Engineer: The target is a LytTr family transcriptional regulator from Lactobacillales, possibly just one domain of it, and the binder is a nanobody.

Target sequence: MEILPVKTAVRTELLRVSDLILVDVDGTSLILETTNGRLNTTDRLYKFREHLANPDFVQVSKHALININHLKSLENSFSGNMLAMLTNDVTTNVSRRYLSDLEKALGL

Starting nanobody: EVQLVESGGGLVQAGGSLRLFCAASGFTSSSRIDAWLRQAPGKRREWVALIFALGGLSYADSVKDRFTISRDNAKNTVSLQMNSLKPEDTAIYFCARRVPGRKPLWGQGTQVTVSS

Folding the sequences together gives this model.
């Protein structure tokens, strides 16, 4: 079982990696959508991805990293991008540039 | 060590049906991702159907409403029901599996040939 310490504004939270659904950039912060709620940490996405170093996490846009084990479906969006539907009604766009990376990770 | 073995391929007339099976030896996980892909002569491998870890299904547009992917966890198998087959469905069909925390695995493939 993999545990990730997450420094928030008020404390360090111990996050079970399997509970992490989505990492999204919000300015200078990362928003972490988890099964137990949302956490915020100050970090850059590429650094967070390097420290996480987990093959189940795939970058799907400039600003978002998803856990493919939380992926429920991929749907077409109005813009021709894909929409990733995740657990807890979390969603994020998959940019065309990143679609091949997602497909490869899924075994496609 | 997990191995994937496809079966059920063969020659079939256009408009006919065929069912492919993918047997896995070794450990199975209910949180796995299963897929079918195909590769026609001279073409890139393309995905056909996918079952996400949480059970959601996705199909390529070219096979939607004609093909059905399913899994049987008790037998550790994945299948692909192919109906209303067309000559353009002719390809080597591969199953793929991804278990959490591991890279995807692919089988050796099974040939499907659809004659006119």

Where does it sit?

Analyst: On the target's helix around I68 and N69, the strand from K72 to L74, the loop at P55 and D56, and the tail ending in L108. Nanobody numbering is sequential along the chain. All structures and outcomes here are computed, with no measurement behind them.

Engineer: With the starting design as the reference, would swapping to I33M/A53P improve our hit?

Analyst: No, it's a predicted setback. The binder's I33, in CDR1, rests against target I68, while its A53, in CDR2, grazes target N69. The mutant has no reliable placement. Methionine is more flexible and proline constrains the backbone, so either could disturb the fit.

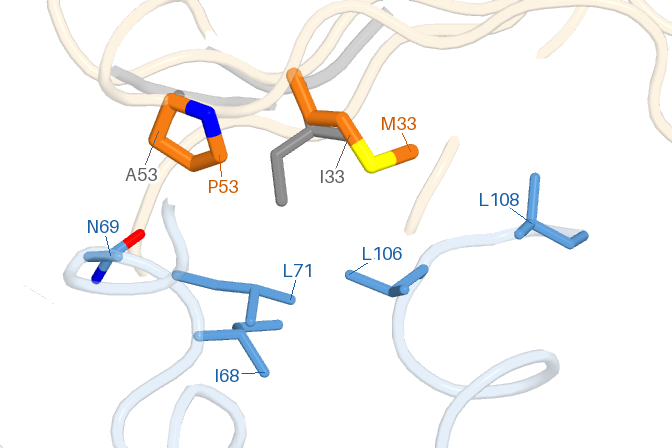
I33M/A53P near target I68, N69 and L106, with old side chains gray, new ones orange and target residues blue. In every panel, a dashed line is a polar contact in that particular model; the text counts only contacts that most of the models share.

Engineer: Is binding lost with L54Y/R98K?

Analyst: Yes, predicted binding declines. The binder's L54 lies against target H70 and K72. Its R98, in CDR3, forms a salt bridge with target D56, hydrogen-bonds to the backbone of P55 and A105, and contacts I68. The mutant's position is uncertain. Lysine keeps the charge but lacks arginine's spread of donors, though the bulky tyrosine could also be responsible.

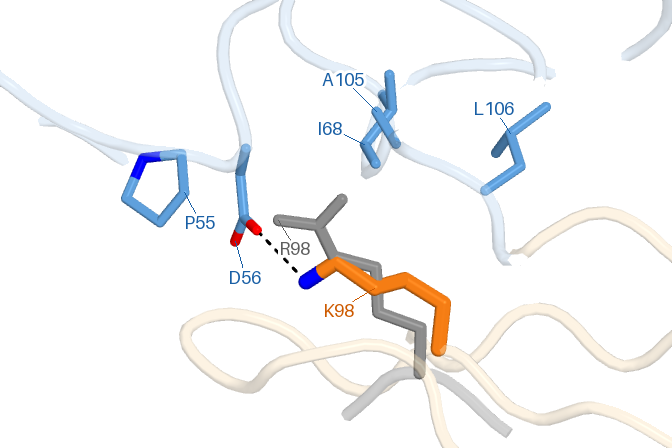
R98K beside target P55, D56, I68 and A105.

Engineer: Would you expect P100S to help the binder engage?

Analyst: Yes, it should help. The binder's P100, in CDR3, only leans on target N69, whereas serine hydrogen-bonds to both N69 and D56. A small polar residue seems to suit these polar neighbours, even though binder R98 loses its packing against target A105. This mutant becomes the reference.

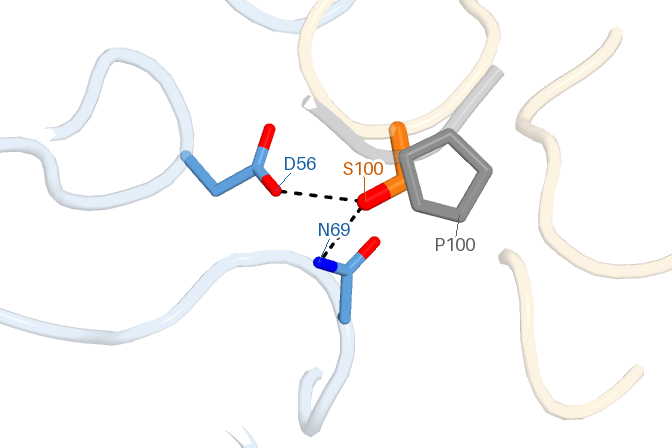
P100S with target D56 and N69.

Engineer: Would G55D/L57I/K103P be an upgrade on that?

Analyst: Yes, a predicted improvement. Binder positions 55 and 57 in CDR2 and 103 in CDR3 have no consistent target contact beforehand, and afterwards I57 merely brushes target K72. The contacts don't explain the gain. All three changes carry forward.

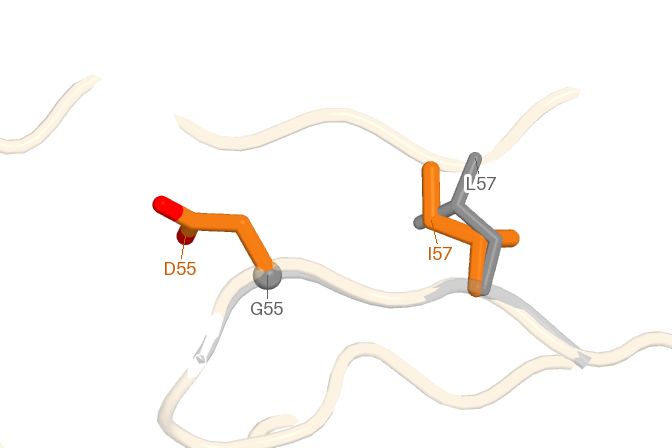
L57I and G55D, with no target residue close enough to draw.

Engineer: Does L54G/S100P cost us binding?

Analyst: Yes, predicted binding falls sharply. Glycine removes the binder side chain lying against target H70, and proline removes the hydroxyl that bonds to target D56 and N69. No dependable pose remains. The starting design has a pose with P100, so that reversal alone may not account for this.

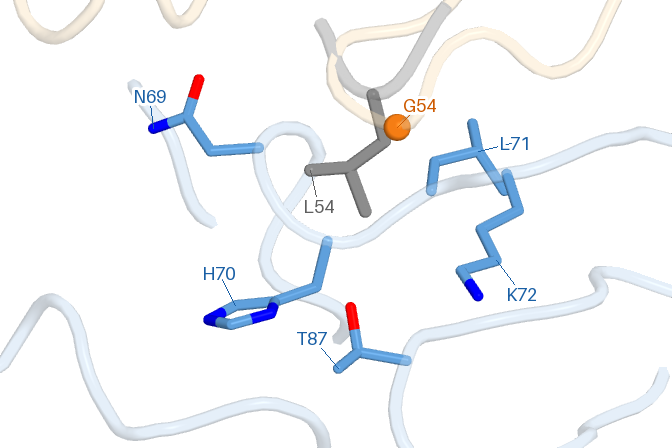
L54G near target H70, K72 and T87.

Engineer: Should L54I/S100Y help engagement?

Analyst: No, it should hinder it badly. The binder's I54 contacts target L71 and K72 in place of H70. Its Y100 lies against target I68 and N69 and bonds to the I68 backbone, but serine's bonds to D56 and N69 are gone. Binder R98 also loses its bond to the target's P55 backbone. The large ring may disturb this polar network, though the isoleucine could contribute.

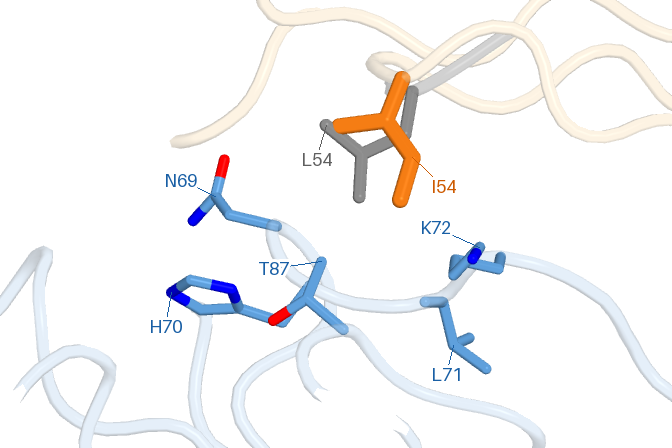
L54I near target H70, L71 and K72.

Engineer: Would we do better with A35P/A53L/R98S?

Analyst: No, it's a large predicted setback. The binder's A35, in CDR1, just reaches target L108, and its A53 just reaches N69. The mutant can't be placed with confidence. Serine is too short and lacks the charge to reproduce R98's links to target D56, P55 and A105. That is a plausible cause, but proline could also distort the backbone and leucine could crowd the interface.

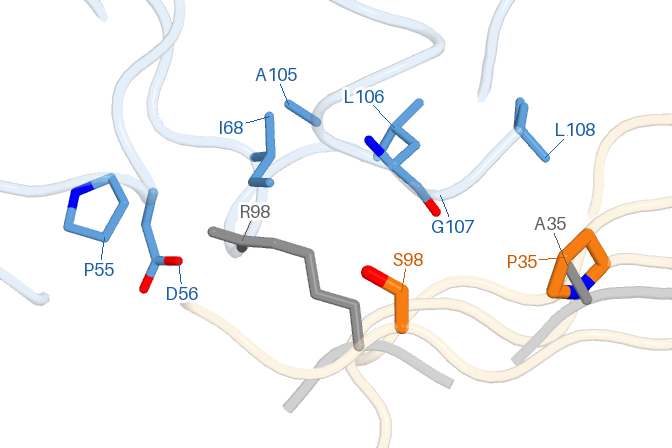
R98S and A35P with target P55, D56, A105 and L108.

Engineer: Is binding lost with F52M/G56E/G101D?

Analyst: Yes, it declines steeply in the prediction, leaving no trustworthy pose. In CDR2, the binder's F52 covers target L71 through L74, and its G56 skims K72. In CDR3, its G101 backbone bonds to target D56. Methionine gives up the flat ring, glutamate adds bulk, and aspartate could put a negative charge beside target D56. Their effects can't be separated.

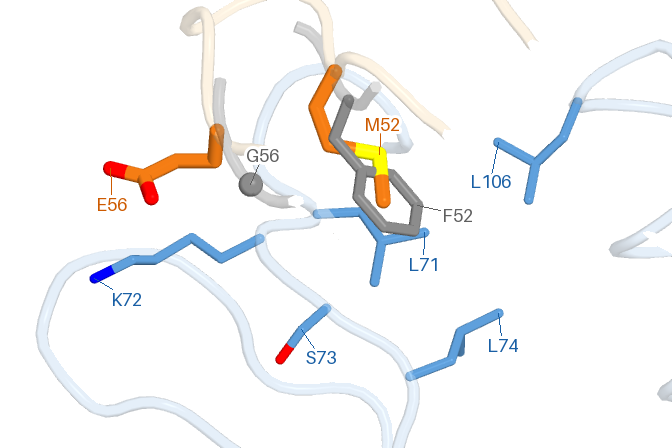
F52M and G56E by target L71, K72, S73 and L74.

Engineer: Would you expect F52Y/R98Y/P104Y to help?

Analyst: No, it should hurt a great deal. The changes add a hydroxyl to the binder's ring over target L71 to L74, remove the charge paired with target D56, and enlarge CDR3's P104, which rests on target G107. The model settles on no clear arrangement, and any of them could be why.

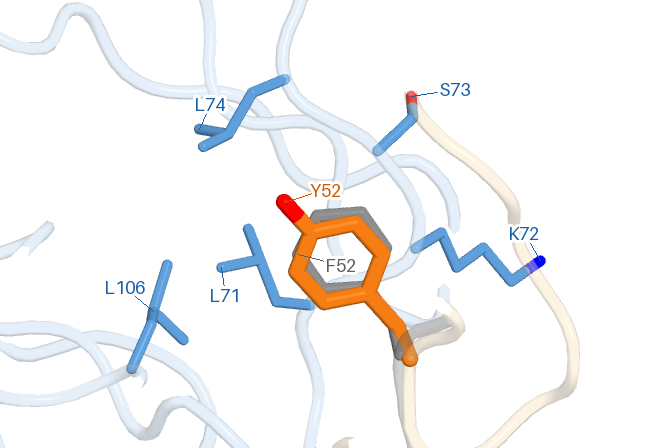
F52Y, laid onto the earlier design's pose, beside target L71 to L74 and L106.

Engineer: Would I33V/S58T/P104M improve on the reference?

Analyst: No, the prediction is a major setback, with no reliable pose. Valine shortens the binder side chain touching target I68. Threonine adds a branch where CDR2's S58 grazes target S73 and L74. Methionine replaces the rigid proline against target G107. Lost packing or a looser CDR3 might explain it.

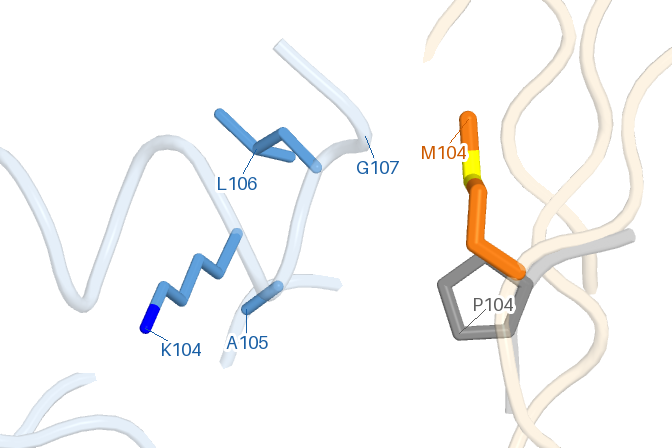
P104M near target A105, L106 and G107.

Engineer: Does binding suffer with F52W/S58L?

Analyst: Yes, predicted binding drops heavily, and the placement becomes uncertain. Both binder side chains grow beside the target strand, where F52 covers L71 to L74 and S58 makes only slight contact. Tryptophan may be too large for the space phenylalanine fills, though this mutant doesn't isolate it.

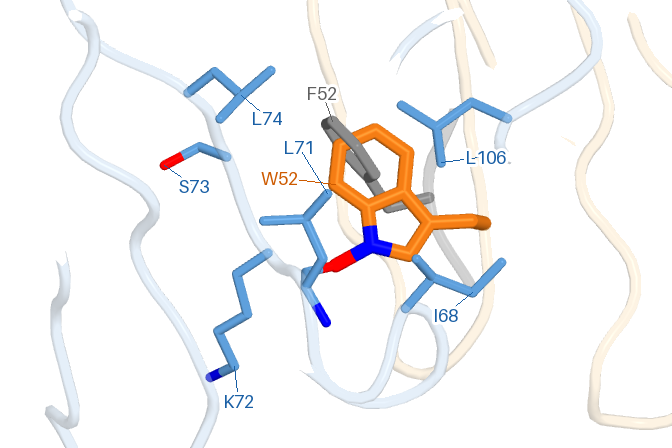
F52W with target L71 to L74 and L106.

Engineer: Should R32P/L54Q help the binder engage?

Analyst: Yes, it should help. Binder position 32, in CDR1, has no steady contact either way. The binder's Q54 keeps leucine's contact with target H70, adds K72 and T87, and hydrogen-bonds to the N69 backbone. Its amide seems suited to this polar edge. Binder I33 also gains contact with target L106, perhaps because the neighbouring proline shapes the loop. The pair shares the credit and joins the reference.

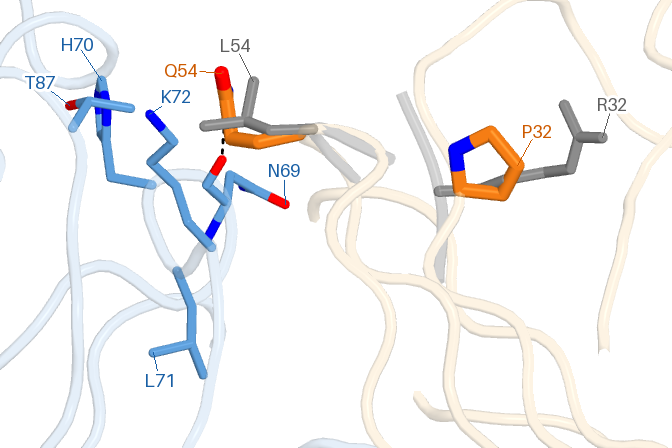
L54Q and R32P, with target N69, H70, K72 and T87.

Engineer: Would swapping to S58L/G101H improve our hit?

Analyst: Yes, it's a predicted improvement. The binder's H101 keeps glycine's backbone bond to target D56 and adds hydrogen bonds to target E2 and N54, as a ring that can donate and accept might. Binder L58 only brushes target L74, and binder F52 picks up contact with target L106. Histidine looks the likelier contributor, but both changes carry forward. Since L58 is tolerated here, tryptophan becomes the stronger suspect in F52W/S58L.

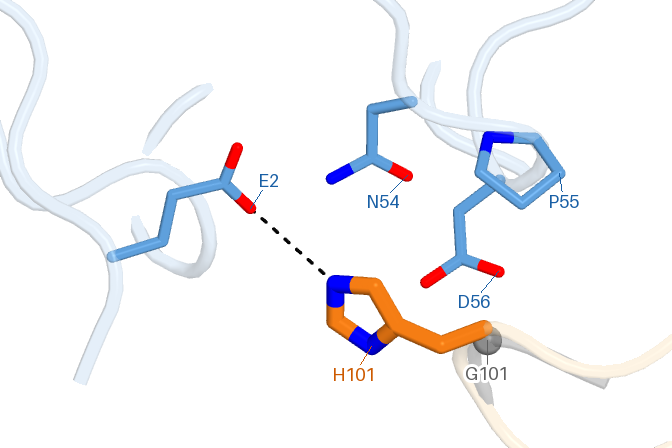
G101H with target E2, N54 and D56.

Engineer: Is binding lost with I33L?

Analyst: Yes, predicted binding declines dramatically. The binder's I33 sits against target I68 and L106, and with leucine no convincing pose emerges. The two residues have the same size and similar hydrophobicity, so this lone change suggests that shape matters, particularly isoleucine's branch next to the backbone.

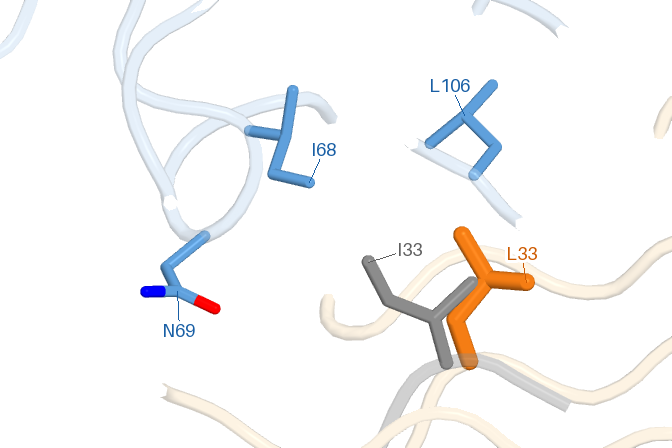
I33L beside target I68, N69 and L106.

Engineer: Would you expect L58Q/S100K to help?

Analyst: No, it should hinder engagement severely. The binder's Q58 makes firmer contact with target L74 and bonds to its backbone. But its K100 only lies against target N69, losing serine's bonds to N69 and D56 and forming no salt bridge. Binder H101 gains a bond to target D56 while losing those to E2 and N54. Lysine's length may disrupt the CDR3 network, though the glutamine can't be cleared.

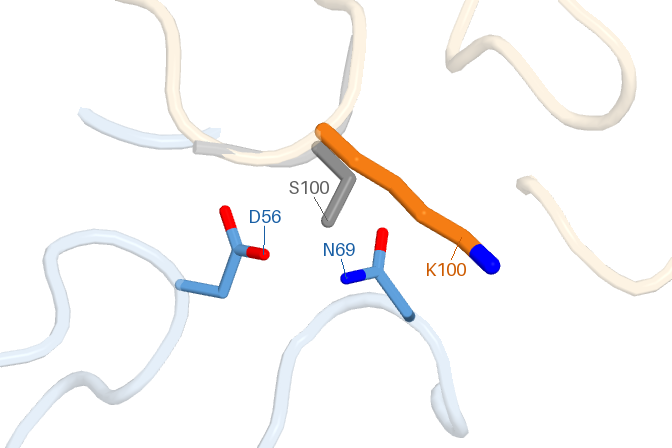
S100K with target D56 and N69.

Engineer: Would L50T/G56S be an upgrade?

Analyst: No, it's a large predicted setback, without a dependable pose. The binder's L50, in CDR2, nestles against target L108, and threonine is shorter and more polar. Serine adds a side chain where binder G56 skims target K72. Either lost hydrophobic contact or a strained loop could be responsible.

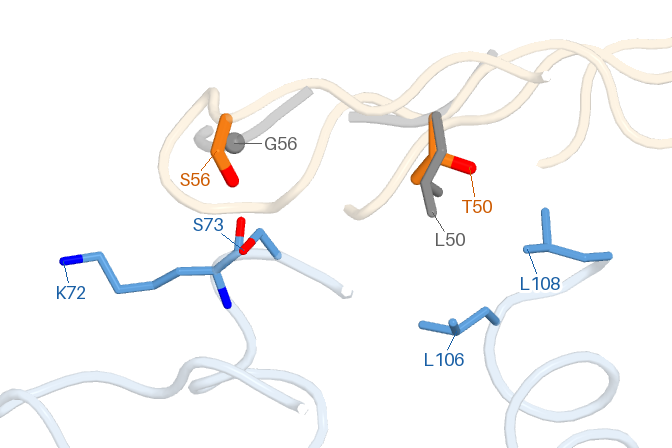
G56S and L50T, laid onto the earlier design's pose, near target K72, S73 and L108.

Engineer: Which design comes out best overall?

Analyst: The one carrying R32P/L54Q/G55D/L57I/S58L/P100S/G101H/K103P. It is predicted to be far better than the start, with a confidently modelled interface.

Final nanobody: EVQLVESGGGLVQAGGSLRLFCAASGFTSSSPIDAWLRQAPGKRREWVALIFAQDGILYADSVKDRFTISRDNAKNTVSLQMNSLKPEDTAIYFCARRVSHRPPLWGQGTQVTVSS

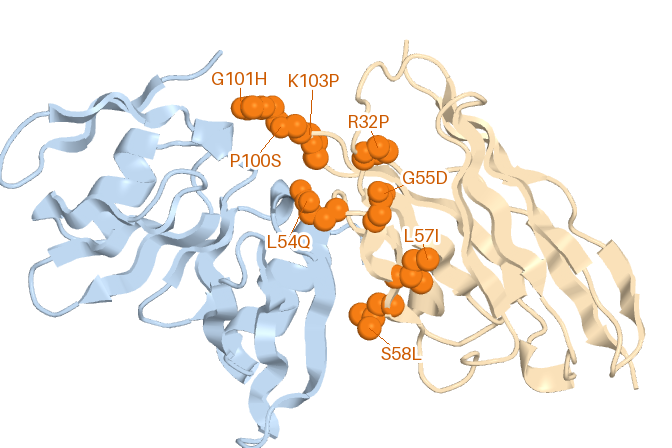
The whole final complex, with the target pale blue, the binder pale orange and side chains that differ from the start as orange spheres.

Engineer: So what does this target want from a binder?

Analyst: The predictions favor a polar network around target D56. The binder supplies arginine at 98 for the salt bridge and backbone bonds, a small serine at 100 bonding to target D56 and N69, and histidine at 101 reaching target E2 and N54. In CDR2, they favor glutamine at binder 54, bonding to the target's N69 backbone.

They also favor closely fitted hydrophobic contacts. Binder I33 meets target I68 and L106, and binder F52 lies over the target strand and L106. Binder L37, W47 and L50 surround target L108, while binder P104 and W106 meet target G107, although positions 37, 47 and 106 are never varied.

The predictions argue against leucine at binder 33, even though the change looks conservative. They also disfavor long or bulky residues at 100 and replacements for F52, R98, L50, G56 or P104, but that evidence comes from combined changes and is less certain for any one position.